A lysine on one helix of the target, an HTH arsR-type domain-containing protein from Ligilactobacillus, sits where both chains of an antibody Fv meet it. Nearby are aspartates, histidines and a largely nonpolar loop leading into another helix.

Target sequence: MMTVGSGLSSRQSKILNDFENELDVLTALADDKRQHLITLLCEHSREGLTVSEITRMMPITQPAVSHHLKILRKAGLVTYDKRGLESIYRLTLREPFERLEKNIHAMSVWIN

Starting antibody: VH: EVTLKESGPALVKPTQTLTLTCTFSGFSLSTSGMGDGWIRQPPGKALEWLANIYGFGGKYYNPSLKNRLTISKDTSKNQVVLTMTNMDPVDTATYYCARLWWGYFAVWGQGTMVTVSS VL: DIQMTQSPSSLSASVGDRVTITCLASEDIYLELAWYQQKPGKAPKLLIYAASNLESGVPSRFSGSGSGTDYTLTISSLQPEDFATYYCQQYASSPLTFGGGTKVEIK

Here is the predicted structure of the unmutated complex.
């Protein structure tokens, strides 16, 4: 079977590399607890939420909440500000989603 | 007290589609983390997770059974339905439905044995 | 996928014995581990969630411990009604996975 990879232009290679770099965003979103966590942060977008507040709203362990927030932060989907000893988490979806949208569009135009 | 009961055919031929229904008795508070799921157990073997459906509407499937499973909920009938296509003798198992909280299964149905053979 | 390795696969013990069953996860599961008891012909019953939280109605002789990848179910003094198969289950990530089970038999 002939593969497309053997004839890629410089532009086509960049499109695929850019999509591969967005795998962290896709991986971060492909989880039931992280999807719900994003929903909670949407509902509290003005004030943000601490790990303790999230743990009360999602009865999973506090280490699990911290782990999920770390995955979302590394994907650029959340950020936090320190307030005393606590970190207040908020969504930062615009830039990652705009990048993903552009990459998906570029892929769809190239393949179609 | 919340109870769950599975219903469906005891015998299915290879390639046929299995439809299992879980019917709930009782009431529980609707929270986003509460859901219902399906687990199966081949005779003498370990438990295997199949699918979950949550109160917020999310549906999650075991990828090893990719494209064979569909889970849905009918809240008017207090039912959760699992459909599994292209049945094979290796799918012979007891099928359980269960009530879950963010992935652990707090209340289980009695189970229904499904045999897949010619 | 997170693999759950449960040991031993079976054990024989006397009433009154302290029994220890272990579960090893292939990666950190952040205390998101449940233990179930299953008697022959019956559905599993939840014993412990979040690694160490005892489900309501479960006798205090059952306890769970562990962190990271290593988890343990302990029965401090085995009773006749405790002869069953025990399963661990991680719920840290999808797909949800169970250990292979430990059958506890009377000596």
């Amino acid at each position: 079977m002939m593969t497309v990879g053997s004839g890629l232009s410089s532009r086509q290679s960049k499109i695929l590399n850019d999509f591969e770099n967005e795998l962290d965003v896709l991986t971060a979103l492909a989880d039931d607890k992280r999807q719900h966590l994003i929903t909670l942060l949407c509902e509290h977008s003005r004030e943000g939420l601490t790990v303790s507040e999230i743990t009360r709203m999602m009865p999973i362990t506090q280490p699990a909440v911290s782990h999920h927030l770390k995955i979302l932060r590394k994907a650029g989907l959340v950020t936090y500000d320190k307030r005393g000893l606590e970190s207040i988490y908020r969504l930062t979806l615009r830039e990652p989603f705009e990048r993903l949208e552009k990459n998906i569009h570029a892929m769809s135009v190239w393949i179609n | 007290e919340v109870t769950l009961k599975e219903s469906g055919p005891a015998l299915v031929k290879p390639t046929q589609t299995l439809t299992l229904t879980c019917t709930f008795s009782g009431f529980s508070l609707s929270t986003s983390g509460m859901g219902d799921g399906w687990i199966r157990q081949p005779p003498g073997k370990a438990l295997e997770w199949l699918a979950n459906i949550y109160g917020f509407g999310g549906k999650y499937y075991n990828p090893s059974l990719k494209n064979r499973l569909t889970i849905s909920k009918d809240t008017s009938k207090n039912q959760v339905v699992l459909t599994m296509t292209n049945m094979d003798p290796v799918d012979t198992a007891t099928y359980y439905c269960a009530r879950l909280w963010w992935g652990y299964f707090a209340v289980w149905g009695q189970g229904t044995m499904v045999t897949v053979s010619s | 996928d997170i693999q759950m390795t449960q040991s031993p696969s079976s054990l024989s013990a006397s009433v009154g014995d302290r029994v220890t069953i272990t579960c090893l996860a292939s990666e950190d599961i952040y205390l998101e581990l449940a233990w179930y008891q299953q008697k022959p012909g019956k559905a599993p019953k939840l014993l412990i969630y979040a690694a160490s939280n005892l489900e309501s109605g479960v006798p205090s002789r059952f306890s769970g411990s562990g962190s990271g990848t290593d988890y343990t179910l302990t029965i401090s003094s085995l009773q006749p009604e405790d002869f069953a198969t025990y399963y661990c289950q991680q719920y840290a990530s999808s797909p949800l996975t169970f250990g292979g089970g430990t059958k506890v038999e009377i000596k």

Antibody residues are marked VH or VL, and residues without either mark belong to the target. Numbering is sequential along each chain. All structures and binding effects here are computed, and would need experiments to confirm them.

Q: How would VH Trp102Gln change the antibody's engagement with the target?

A: It is predicted to weaken engagement. In the parent sequence, meaning the best design so far, this CDR-H3 tryptophan lies against Lys33, His36, Met58, Pro59 and Ile60, and its backbone hydrogen-bonds to Lys33. The mutant cannot be placed reliably, but glutamine probably lacks the broad nonpolar face needed to cover that patch.

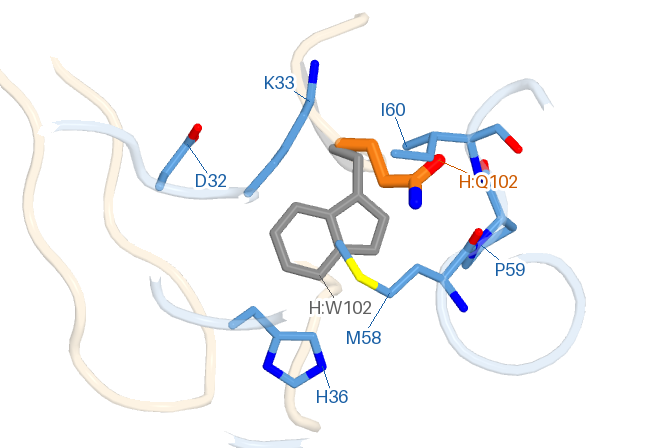
VH Trp102Gln is laid onto the parent pose, with the old side chain gray, the new one orange, and target residues including Lys33, His36 and Met58 blue. In every panel, a dashed line is a polar contact in that particular model; the discussion ignores those that don't recur across predictions.

Q: Would VH Trp102Tyr together with VL Ala50Leu hurt how this antibody sticks?

A: Yes, the pair is predicted to hurt. Tyrosine offers the tryptophan's patch a smaller ring, while leucine adds bulk in CDR-L2, where alanine only grazes Thr61. With no dependable pose and neither edit tried alone, the loss cannot be assigned to either.

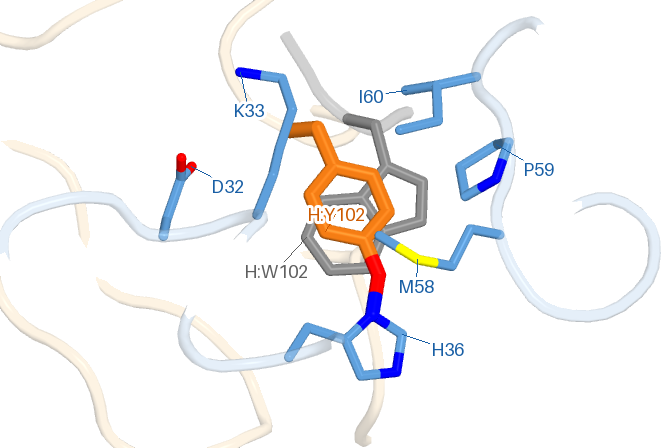
VH Trp102Tyr is shown with the target's Lys33, His36, Met58, Pro59 and Ile60.

Q: Is VH Tyr60Glu an upgrade?

A: No, it is a predicted downgrade. The CDR-H2 tyrosine rests against Asp32 and hydrogen-bonds to Gln35. Where the glutamate settles is uncertain, but a negative charge so near Asp32 may be repelled.

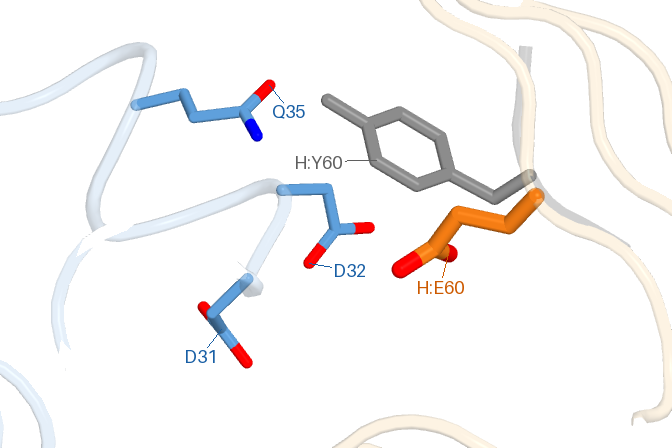
VH Tyr60Glu is laid onto the parent pose beside the target's Asp31, Asp32 and Gln35.

Q: What is the expected binding outcome of VL Leu31Gly?

A: Binding is likely impaired relative to the parent sequence. This CDR-L1 leucine leans on Thr61 and Pro63, where the target's loop becomes helix. Glycine removes that side chain and may loosen the antibody loop, although the mutant's structure is too uncertain to show this.

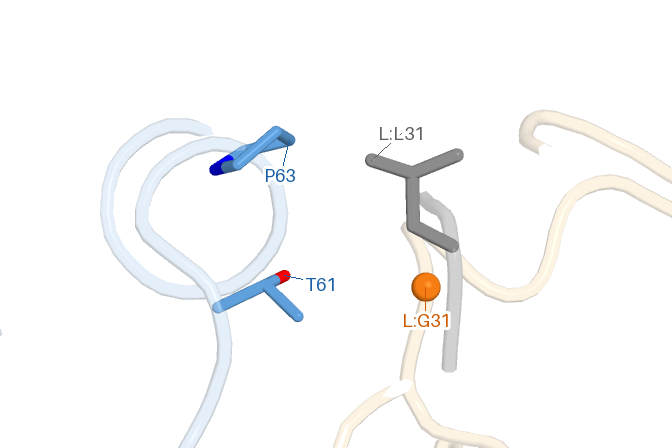
VL Leu31Gly is shown with the target's Thr61 and Pro63.

Q: Would a mutant with VL Tyr30Phe and VL Tyr91Trp bind better or worse than the parent sequence?

A: Far worse, by prediction. VL Tyr30 covers Pro63, Ala64 and His67, hydrogen-bonding to His67 and, through its backbone, to Thr61. VL Tyr91 offers its backbone to Lys33. Phenylalanine lacks the hydroxyl for the His67 bond, and tryptophan may crowd CDR-L3. No reliable pose emerges, and either edit or both could be responsible.

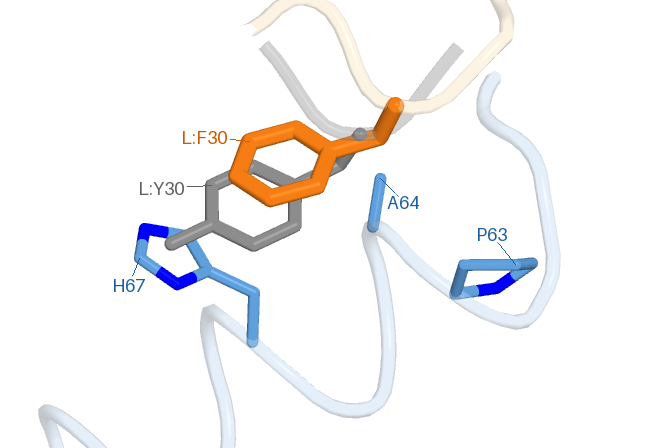
VL Tyr30Phe is shown with the target's Pro63, Ala64 and His67.

Q: How would VL Tyr91Ala change engagement with the target?

A: It weakens the computed engagement. The tyrosine's hydrogen bond to Lys33 comes from its backbone, which alanine also has, so that contact alone does not explain the result. Perhaps the ring holds CDR-L3 in shape, but the mutant's own contacts are unresolved.

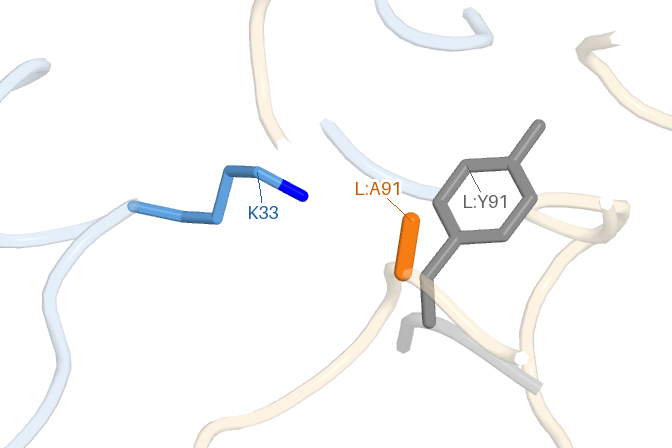
VL Tyr91Ala is shown with the target's Lys33.

Q: Would VH Tyr60Leu hurt the antibody's hold on the target?

A: Yes, it is expected to hurt. Leucine cannot reproduce the tyrosine's hydrogen bond to Gln35, and it offers no polar group to Asp32. Its placement is unclear, but as both leucine and glutamate fare worse, this spot may prefer an uncharged hydrogen-bond donor.

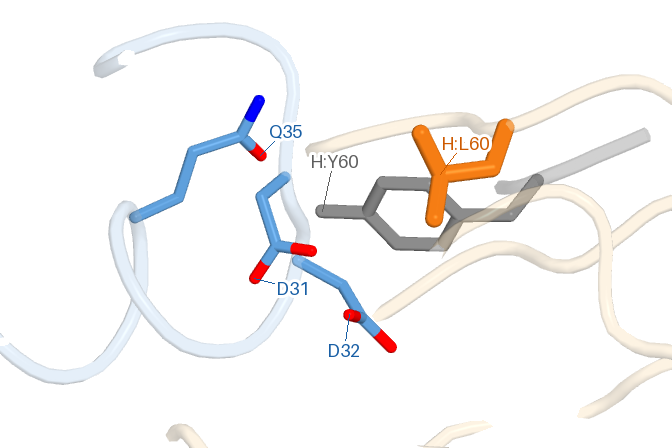
VH Tyr60Leu is shown with the target's Asp31, Asp32 and Gln35.

Q: Is VL Glu32Gln an upgrade?

A: No, it is modelled as a downgrade. The CDR-L1 glutamate forms a salt bridge with Lys33 and touches Ala64. Glutamine has nearly the same shape but is neutral, so the missing charge is the likely cause, though there is no trustworthy pose to confirm it.

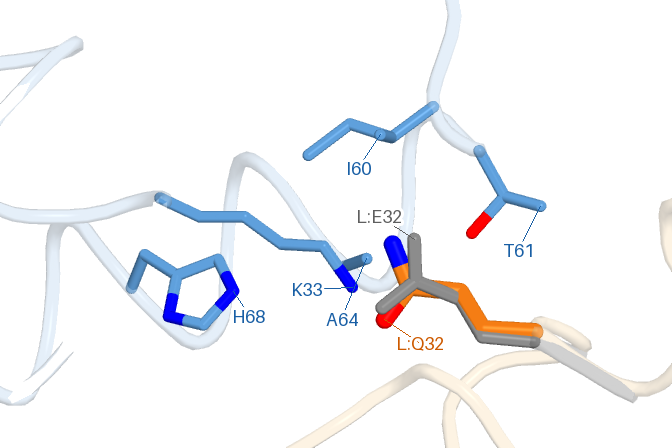
VL Glu32Gln is laid onto the parent pose near the target's Lys33, Ile60, Thr61 and Ala64.

Q: What binding outcome is expected from VL Ala92Leu?

A: Binding is likely improved, and this mutant becomes the parent sequence. The CDR-L3 alanine only skims Asp31, Lys33 and His68, whereas leucine reaches His67 and settles against it, plausibly filling unused space.

The interface also shifts elsewhere. VH Phe56 takes over from VH Ser32 in packing against His36. VL Glu32 loses its salt bridge to Lys33, but gains contact with Ile60 and a hydrogen bond to the Thr61 backbone.

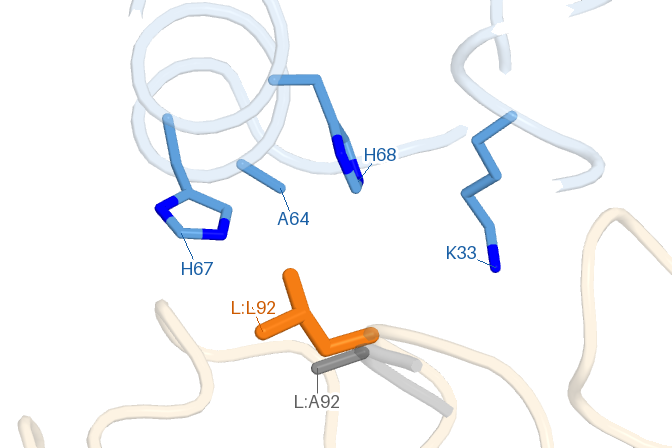
VL Ala92Leu is shown with the target's Lys33, Ala64, His67 and His68.

Q: Would the VL Leu31Arg mutant bind better or worse than the parent sequence?

A: It is predicted to bind worse. Leucine sits against Thr61, which arginine hardly touches, and a new hydrogen bond from the VL Leu92 backbone to His68 does not make up the difference. Together with the glycine result, this suggests that a medium-sized nonpolar side chain fits here.

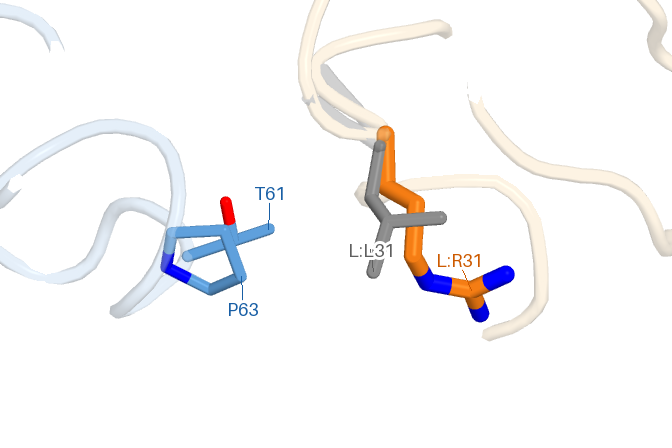
VL Leu31Arg is shown with the target's Thr61 and Pro63.

Q: How would VL Leu92Asn change engagement?

A: It is expected to weaken engagement. Asparagine gives up leucine's packing against His67 and makes only glancing contacts, although the salt bridge from VL Glu32 to Lys33 returns. Since alanine is smaller and asparagine is polar, nonpolar bulk seems to be what helps.

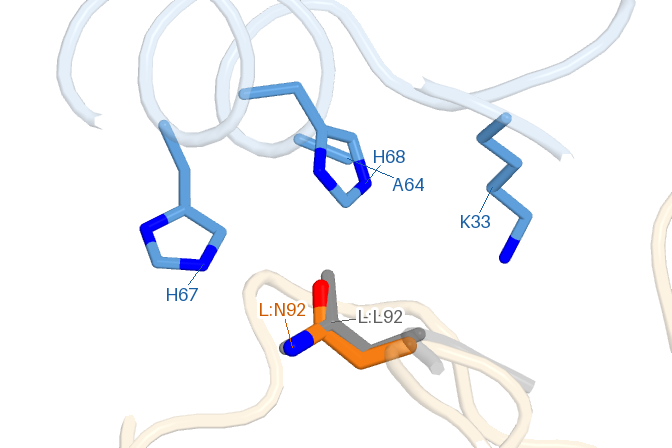
VL Leu92Asn is shown with the target's Lys33, Ala64, His67 and His68.

Q: Would VH Phe56Ile hurt how the antibody sticks?

A: No, it is actually predicted to help, and the edit is carried forward. The CDR-H2 phenylalanine lies against His36, while isoleucine has no lasting contact with the target. The contacts do not explain this gain.

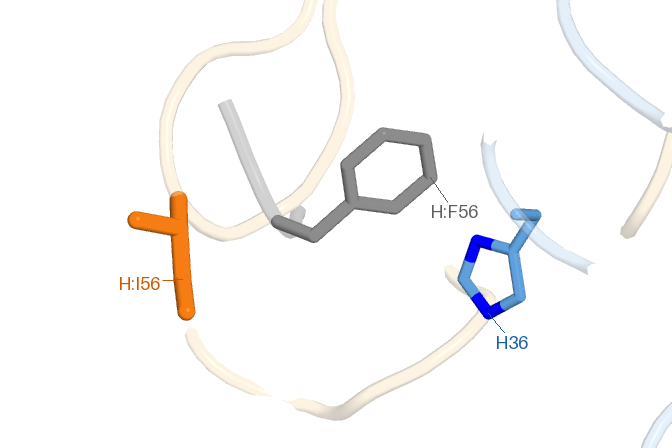
VH Phe56Ile is shown with the target's His36.

Q: Is VH Tyr60Asn combined with VL Ser93His an upgrade?

A: Yes, it is a predicted upgrade, and both edits enter the parent sequence. The tyrosine's packing against Asp32 and Gln35, and its hydrogen bond to Gln35, give way to a hydrogen bond from asparagine to Asp32. A neutral amide can donate to that carboxylate, as leucine and charged glutamate cannot. In CDR-L3, histidine merely brushes Asp31, as serine does. This mutant alone cannot separate the two edits.

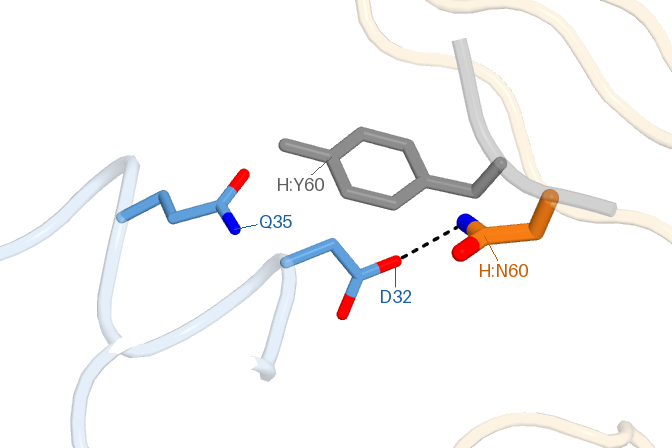
VH Tyr60Asn is shown with the target's Asp32 and Gln35.

Q: What is the expected binding outcome of VL His93Ser?

A: Binding is likely comparable, and the parent sequence keeps its histidine. Both side chains make only faint contact with Asp31. Because undoing this edit changes little, the preceding gain probably belongs to VH Tyr60Asn.

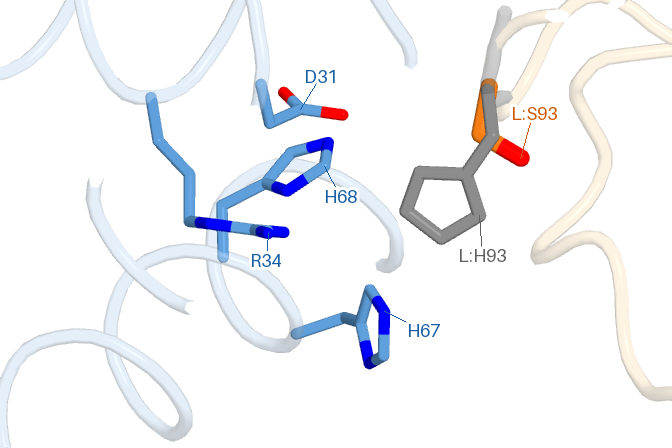
VL His93Ser is shown with the target's Asp31, Arg34, His67 and His68.

Q: Would the VH Asp36Val mutant bind better or worse than the parent sequence?

A: It is computed to bind better, and the edit is kept. Neither residue at this CDR-H1 position stays in touch with the target, so contacts offer no explanation. Valine might support the antibody's own loops better than a charged aspartate does, but that is conjecture.

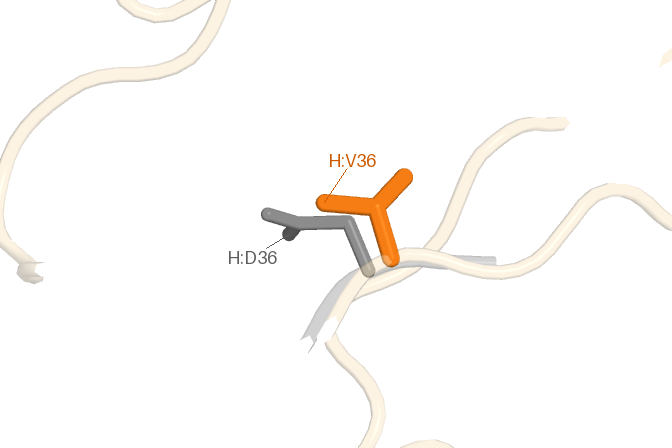
VH Asp36Val is shown with no target residue close enough to draw.

The best design overall carries VH Asp36Val, VH Phe56Ile, VH Tyr60Asn, VL Ala92Leu and VL Ser93His. It is predicted to bind far better than the starting antibody, and its interface is modelled with confidence.

Final antibody: VH: EVTLKESGPALVKPTQTLTLTCTFSGFSLSTSGMGVGWIRQPPGKALEWLANIYGIGGKNYNPSLKNRLTISKDTSKNQVVLTMTNMDPVDTATYYCARLWWGYFAVWGQGTMVTVSS VL: DIQMTQSPSSLSASVGDRVTITCLASEDIYLELAWYQQKPGKAPKLLIYAASNLESGVPSRFSGSGSGTDYTLTISSLQPEDFATYYCQQYLHSPLTFGGGTKVEIK

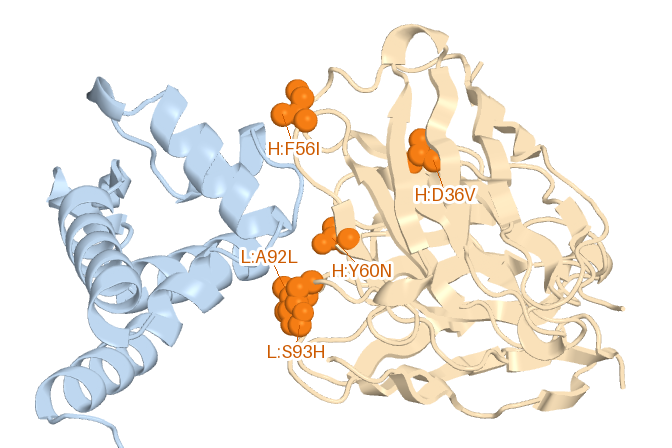
The whole final complex is shown with the target pale blue, the antibody pale orange, and side chains that differ from the start as orange spheres.

Against this target, the predictions favor a broad aromatic side chain, VH Trp102, over His36 and the loop from Met58 to Ile60, with VH Trp101 alongside on Pro59. They favor a negative charge at VL Glu32, which in the final model pairs with Lys33 and hydrogen-bonds to Thr61. The backbones of VH Trp102 and VL Tyr91 also hold that lysine. Asp32 is best met by neutral donors, here VH Tyr54 and VH Asn60. From Thr61 to His67, the preferred cover is the ring of VL Tyr30 and the nonpolar side chains of VL Leu31 and VL Leu92. VH Ile56 and VH Val36 are favored without steady target contact, while VL position 93 accepts serine or histidine.

The predictions argue against glutamine at VH 102 or VL 32, glutamate or leucine at VH 60, glycine or arginine at VL 31, alanine at VL 91, and alanine or asparagine at VL 92. They weigh most heavily against combining VL Tyr30Phe with VL Tyr91Trp.